The nanobody covered a largely helical face of an antirestriction protein from Pseudomonadota, reaching from the side of a strand across neighbouring helices to the C-terminal residue. All interfaces described here were generated by a model, and their effects on binding were computed rather than measured.

The target sequence was: MSNINVETEYPIITVQRVEDDKRMDFLPSALGADYLYGERLIFSWLRELSNDYQGGYWHYYWLSNGAFYMAPDISSKLRLVWANNFFDGEMSADAAGIVATLYGLNHLSSITHSDMLIERYHGLCQHVGHHPESSLIWRAID

The starting nanobody was: DVQLQASGGGSVQAGGSLRLSCVASQNLSDFYILGWYRQVPGSQRERVALIPSDITIYAGSVEGRFTISRDNAKNSIYLQMNNLKPEDSAVYYCRAKSVWAYWGQGTQVTVSS

Backbone model:
């Protein structure tokens, strides 16, 4: 019963890091009109979730399905703790960025009711399904 | 609006088995996280089992005894509970999450010694 099932392949989602010359256009394109507030929400969520995060530079990423995320430029793992869903675990900065982006998207979409932000939340969740740290990410955003 | 209908609770003796069911009002593929939680009165609700995508995640206290599964054709998730203990007594709630989270009404499980 541990055989590989013949199932529909979900689409391959590629990640493209945003180059320096395109960073100024990224946040308005990704978050829409409220992008300054959206950015602050994402940073604030990671600060709330992780005492290891002390600010710094973030990378921006477009996904081939039209979603996005951002993640701090930190090489060490970050410990995230969220009492509301009983999460306590260490993950890469890439995974932590995805978690913070999902919390920020959820928060901003609840205020703006933006279909674009809701669709990007869905698209980022599709990426989580293939992420090497998917179990940690799912537990953190539950 | 999403509705989740939990069922299958009841009373059993320690060592017994129960199977919980939760039927969703829409396709399970619309959700990223599906799972079961439990709560005794006066305590915090605790996570029992999750089935995001193709993986399963269990609380340590139930691992090896409980099995979460899904049937997409029936819009249903299940919790097979074997070797039940009195400390498993609780109201069990199913939960489905996409952008928003939705809860079932709960089903009571009572395990007597």
């Amino acid at each position: 019963m541990s055989n590989i099932n013949v199932e529909t392949e979900y689409p391959i989602i590629t990640v493209q890091r945003v180059e320096d010359d395109k960073r100024m256009d990224f946040l308005p394109s990704a978050l829409g009109a409220d992008y300054l507030y959206g950015e602050r929400l994402i940073f604030s969520w990671l600060r709330e979730l992780s005492n290891d995060y002390q600010g710094g530079y973030w990378h921006y990423y477009w996904l081939s399905n039209g979603a996005f995320y951002m993640a701090p430029d930190i090489s060490s793992k970050l410990r995230l703790v969220w009492a509301n869903n009983f999460f306590d675990g260490e993950m890469s900065a890439d995974a932590a960025g995805i978690v913070a982006t999902l919390y920020g998207l959820n928060h901003l979409s609840s205020i703006t009711h933006s279909d674009m932000l809701i669709e990007r939340y869905h698209g980022l969740c599709q990426h989580v399904g293939h992420h090497p740290e998917s179990s940690l990410i799912w537990r953190a955003i539950d | 609006d999403v509705q989740l209908q939990a069922s299958g609770g009841g009373s059993v003796q320690a060592g017994g088995s129960l199977r919980l069911s939760c039927v969703a009002s829409q396709n399970l593929s619309d959700f990223y996280i599906l799972g079961w939680y439990r709560q005794v009165p006066g305590s915090q609700r605790e996570r029992v089992a999750l089935i995001p995508s193709d993986i399963t995640i269990y609380a340590g206290s139930v691992e090896g005894r409980f099995t979460i599964s899904r049937d997409n054709a029936k819009n249903s998730i299940y919790l097979q509970m074997n070797n039940l203990k009195p400390e498993d007594s609780a109201v069990y709630y199913c939960r489905a999450k996409s952008v928003w989270a939705y809860w079932g009404q709960g089903t009571q499980v009572t395990v007597s010694s």

Residues were numbered sequentially along each chain, not by an antibody scheme. Substitutions were made only in the binder, and each variant was built on and compared with the best design so far, termed the incumbent.

The substitution D30→K reversed the charge of a CDR1 residue with no steady target contact. It was predicted to be of little consequence for binding. The lysine also found no partner, which probably explained the indifference.

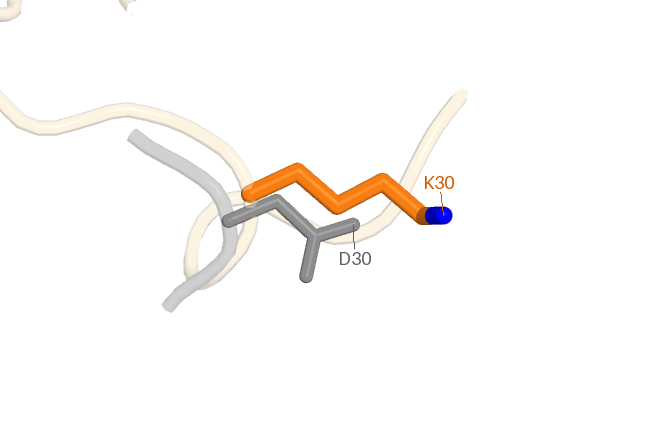
D30→K, with no target residue near enough to draw; close-ups show old side chains in gray, new ones in orange and target residues in blue. Only one of the repeated predictions is pictured each time, with dashes for its possible hydrogen bonds; only those that persist from model to model count as bonds in the text.

In CDR3, S98→V replaced a serine that grazed target Y121 and H122. According to the model, this greatly diminished binding. No reliable pose emerged, so the cause was uncertain, but a branched side chain may have crowded the helix or distorted the loop.

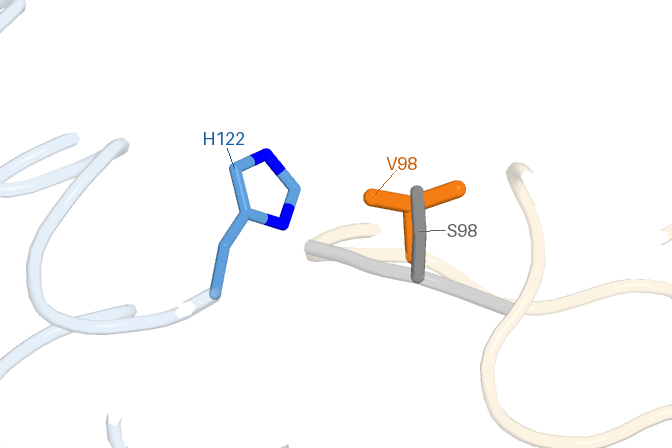
S98→V laid onto the earlier pose, beside target H122.

L50→I altered a CDR2 residue resting against target D142. This variant was predicted to bind better and became the incumbent. Isoleucine kept the D142 contact, while binder I55 lost its packing on target S135; these contacts did not explain the gain.

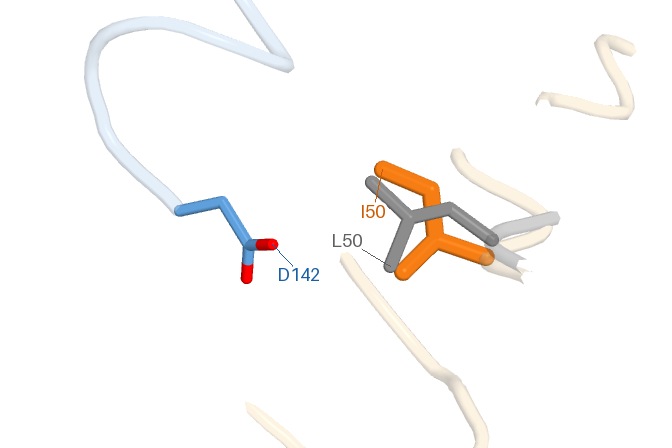
L50→I beside target D142.

I33→F enlarged a CDR1 side chain that lay against target W138, I141 and D142. It appeared to leave the computed affinity much lower. The model could not place the variant with confidence, perhaps because the ring was too large for the space that isoleucine had filled.

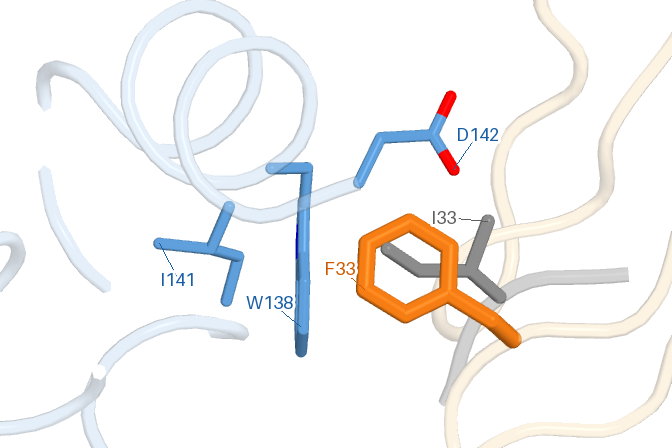
I33→F with target W138, I141 and D142.

Y32→Q + S98→K combined changes in CDR1 and CDR3. The tyrosine had hydrogen-bonded to target H122 and packed against H122, C125 and W138, while the serine had brushed Y121 and H122. Judged against the incumbent, the modelled hold was far looser, with no dependable pose. Loss of the ring or added bulk at position 98 could have been responsible, and the two could not be separated.

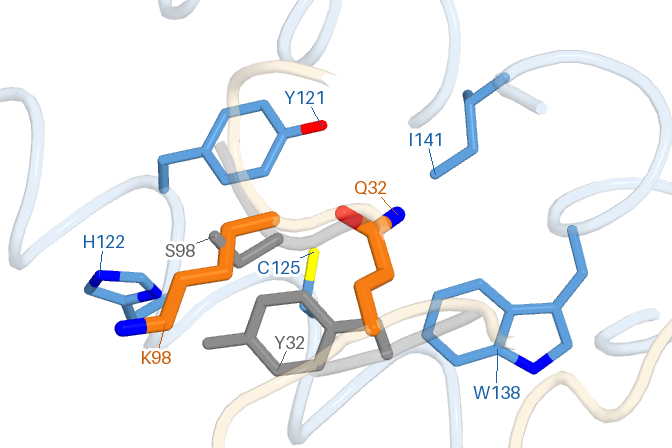
Y32→Q + S98→K laid onto the earlier pose, with target Y121, H122, C125, W138 and I141.

S53→T added a methyl group to a CDR2 residue in marginal contact with target Y10. Predicted binding remained about the same. Threonine packed against target W138, but this small contact apparently added little.

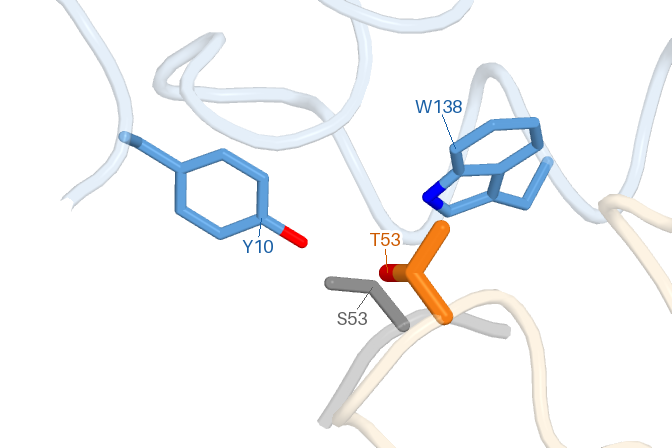
S53→T with target Y10 and W138.

Nearby in CDR2, I55→F replaced a residue that only skimmed target S134 and W138. The computed result was a loss for binding. Phenylalanine settled against target S135, where a small polar side chain may have been a poor partner for a bulky ring.

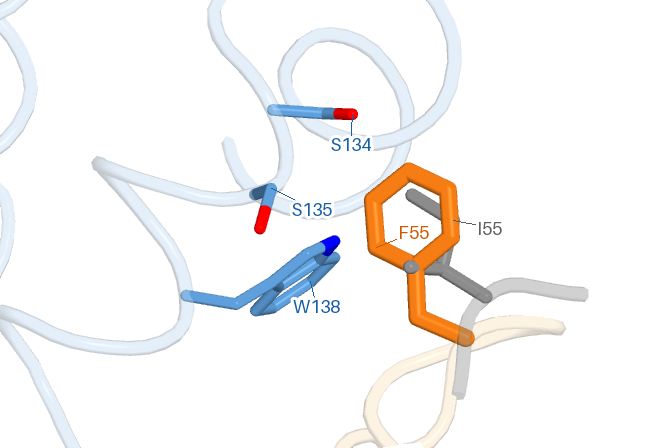
I55→F with target S134, S135 and W138.

Y32→G removed the CDR1 side chain that bonded to target H122 and covered H122, C125 and W138. The model indicated diminished binding. Glycine scarcely reached W138. Elsewhere, binder Y37 and V99 gained packing on target D142 and I118, respectively, while binder K97 and W100 lost theirs on D142 and S109. Leaving the patch around C125 uncovered was a likely cause.

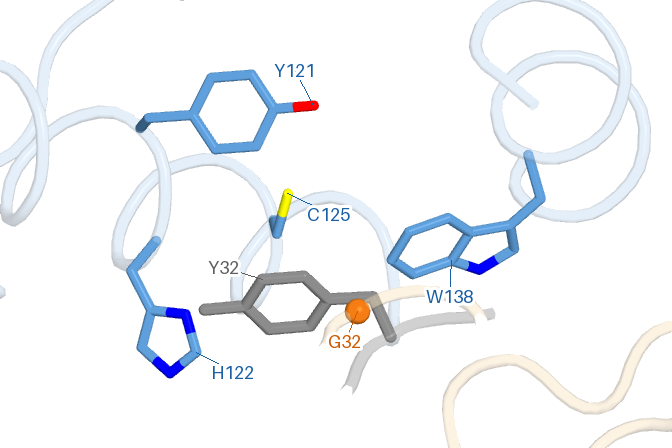
Y32→G with target Y121, H122, C125 and W138.

I55→N put a polar amide in place of the isoleucine lying loosely by target S134 and W138. This variant was expected to bind about as well as the incumbent. Asparagine made only a glancing contact with S134, suggesting that this peripheral position did not need to be hydrophobic, although it had tolerated a ring poorly.

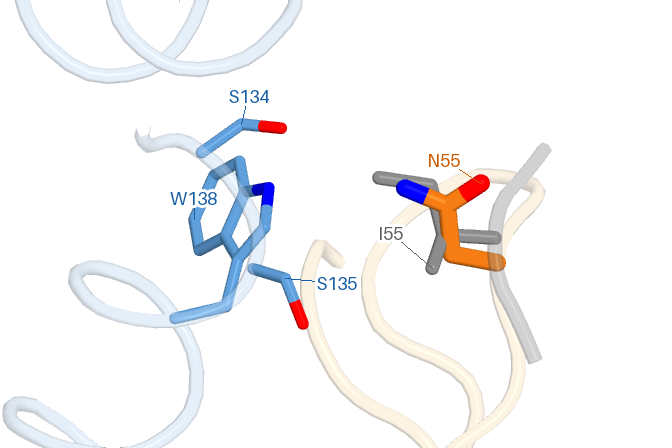
I55→N with target S134, S135 and W138.

R95→N replaced the CDR3 arginine that formed a salt bridge with target D142. Predicted affinity fell sharply, and no credible pose remained. A short, neutral amide could supply neither the reach nor the charge of arginine, so the lost ion pair was the probable reason.

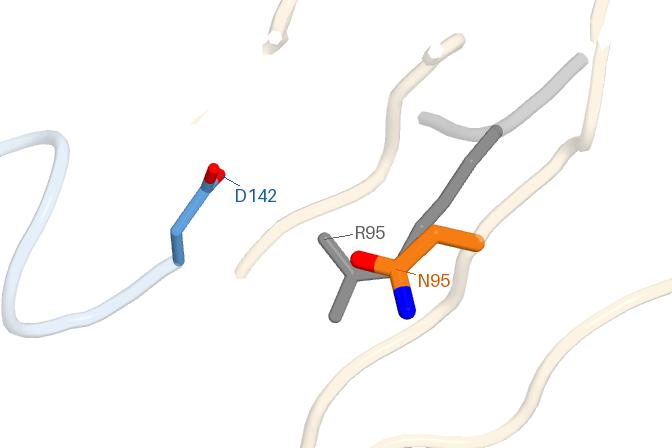
R95→N beside target D142.

P52→Y exchanged a CDR2 proline that packed against target W138. The modelled hold was neither firmer nor looser. Tyrosine hydrogen-bonded to target S135 and lay against S135, W138 and R139, while binder K97 and W100 gained contacts with target I141 and I118, respectively. The added contacts did not explain the unchanged outcome, unless the cost of accommodating the ring offset them.

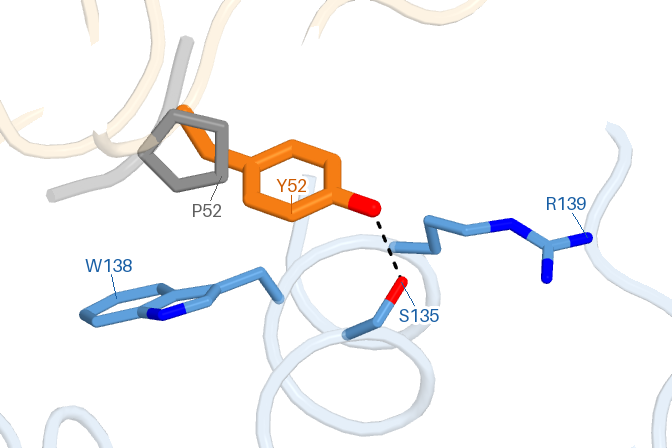
P52→Y with target S135, W138 and R139.

Y32→I + V99→I replaced both the tyrosine against target H122, C125 and W138 and a CDR3 valine that packed on Y121 and hydrogen-bonded through its backbone to N106. Predicted binding was much stronger, and both substitutions entered the incumbent. Binder I32 rested on target Y121 and C125, giving up the tyrosine's hydrogen bond. Binder I99 packed against N106, I118, Y121 and H122, with backbone hydrogen bonds to both N106 and H122. The two aliphatic side chains plausibly fitted this helical surface more closely, although this variant could not apportion the credit.

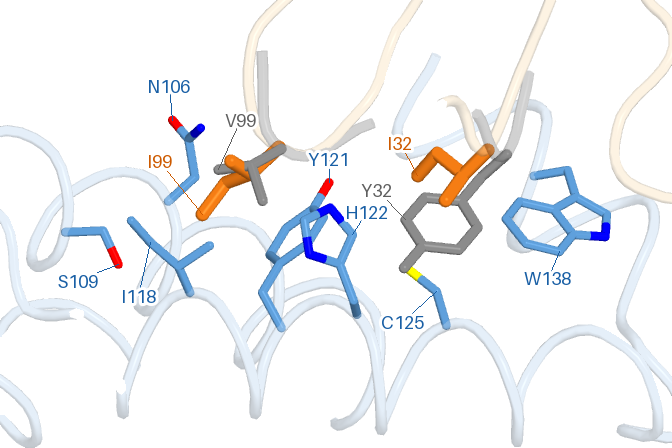
Y32→I + V99→I with target N106, S109, I118, Y121, H122, C125 and W138.

I57→L + I99→D changed a CDR2 residue lying on target S135 and R139, together with the isoleucine lodged among N106, I118, Y121 and H122. The pair amounted to a large predicted loss, and the model found no convincing pose. Burying a carboxylate beside I118 and Y121 seemed the likelier cause, but a contribution from the leucine could not be excluded.

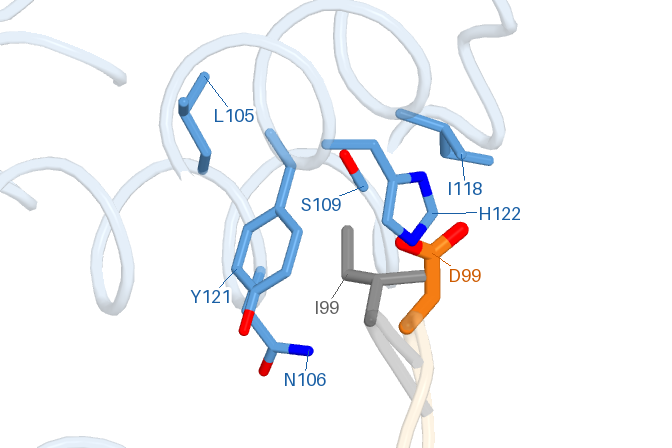
I99→D from the double variant laid onto the earlier pose, with target L105, N106, S109, I118, Y121 and H122.

P52→A shortened the CDR2 residue adjoining target W138. The model indicated enhanced binding, and the variant became the incumbent. Alanine retained that contact, while binder S53, I55 and Y37 gained packing on target W138, S135 and D142, respectively. A small side chain without proline's backbone constraint may have let the loop settle closer, as the bulky tyrosine perhaps could not.

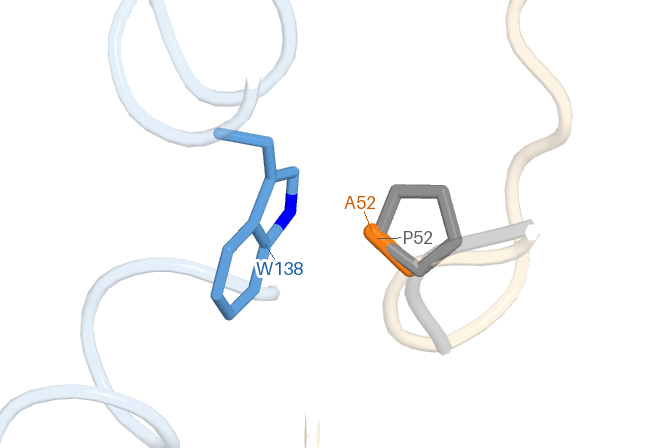
P52→A beside target W138.

I99→V restored the starting residue in place of the isoleucine contacting target N106, I118, Y121 and H122. This variant was predicted to bind worse. Valine kept its packing on the first three and its backbone bond to N106, but lost both interactions with H122. The reversion thus isolated a benefit of isoleucine, probably from its extra carbon, while leaving the separate effect of Y32→I unresolved.

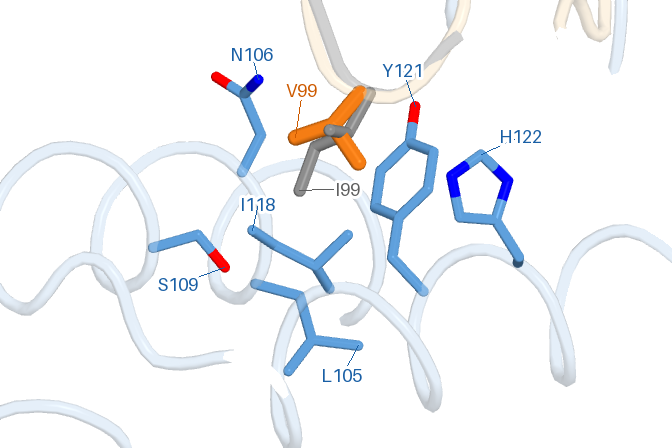
I99→V with target L105, N106, S109, I118, Y121 and H122.

D30→K was tested again in the current incumbent, where the aspartate still had no stable partner on the target. The computed affinity stayed roughly where it was. Lysine again made no lasting contact, consistent with a position outside the interface.

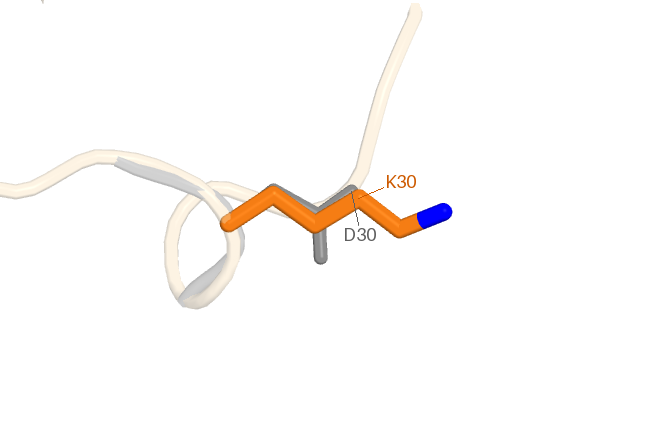
D30→K, with no target residue close enough to be shown.

The best design overall carried Y32→I + L50→I + P52→A + V99→I. It had a confidently modelled interface and was predicted to bind far better than the starting nanobody.

Its sequence was: DVQLQASGGGSVQAGGSLRLSCVASQNLSDFIILGWYRQVPGSQRERVAIIASDITIYAGSVEGRFTISRDNAKNSIYLQMNNLKPEDSAVYYCRAKSIWAYWGQGTQVTVSS

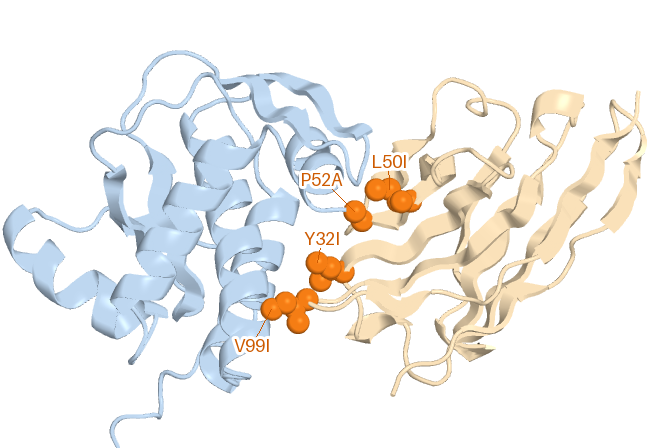
The final complex, with the target in pale blue, the binder in pale orange and side chains that differ from the start as orange spheres.

Taken together, the predictions favored a binder that paired polar anchoring at the target's C-terminus with compact hydrophobic packing on its helices. Target D142 was held by salt bridges from binder R95 and R47 and a hydrogen bond from Y37; of these only R95 was varied, and it appeared to need its long, positive side chain. The surface formed by target N106, I118, Y121 and H122 favored isoleucine over valine at binder position 99. Alongside it, isoleucine at 32 covered target Y121 and C125, whereas glycine left too little side chain. Around target W138 and D142, the preferred binder residues were isoleucine at 33 and 50 and alanine at 52.

The predictions argued against phenylalanine at binder positions 33 and 55, against enlarging S98 and, less certainly, against a negative charge at 99. Position 30 tolerated either charge, 53 accepted threonine and 55 accepted asparagine. Additional contacts alone did not ensure better predicted binding; the model favored modest changes in shape that left the D142 anchor intact.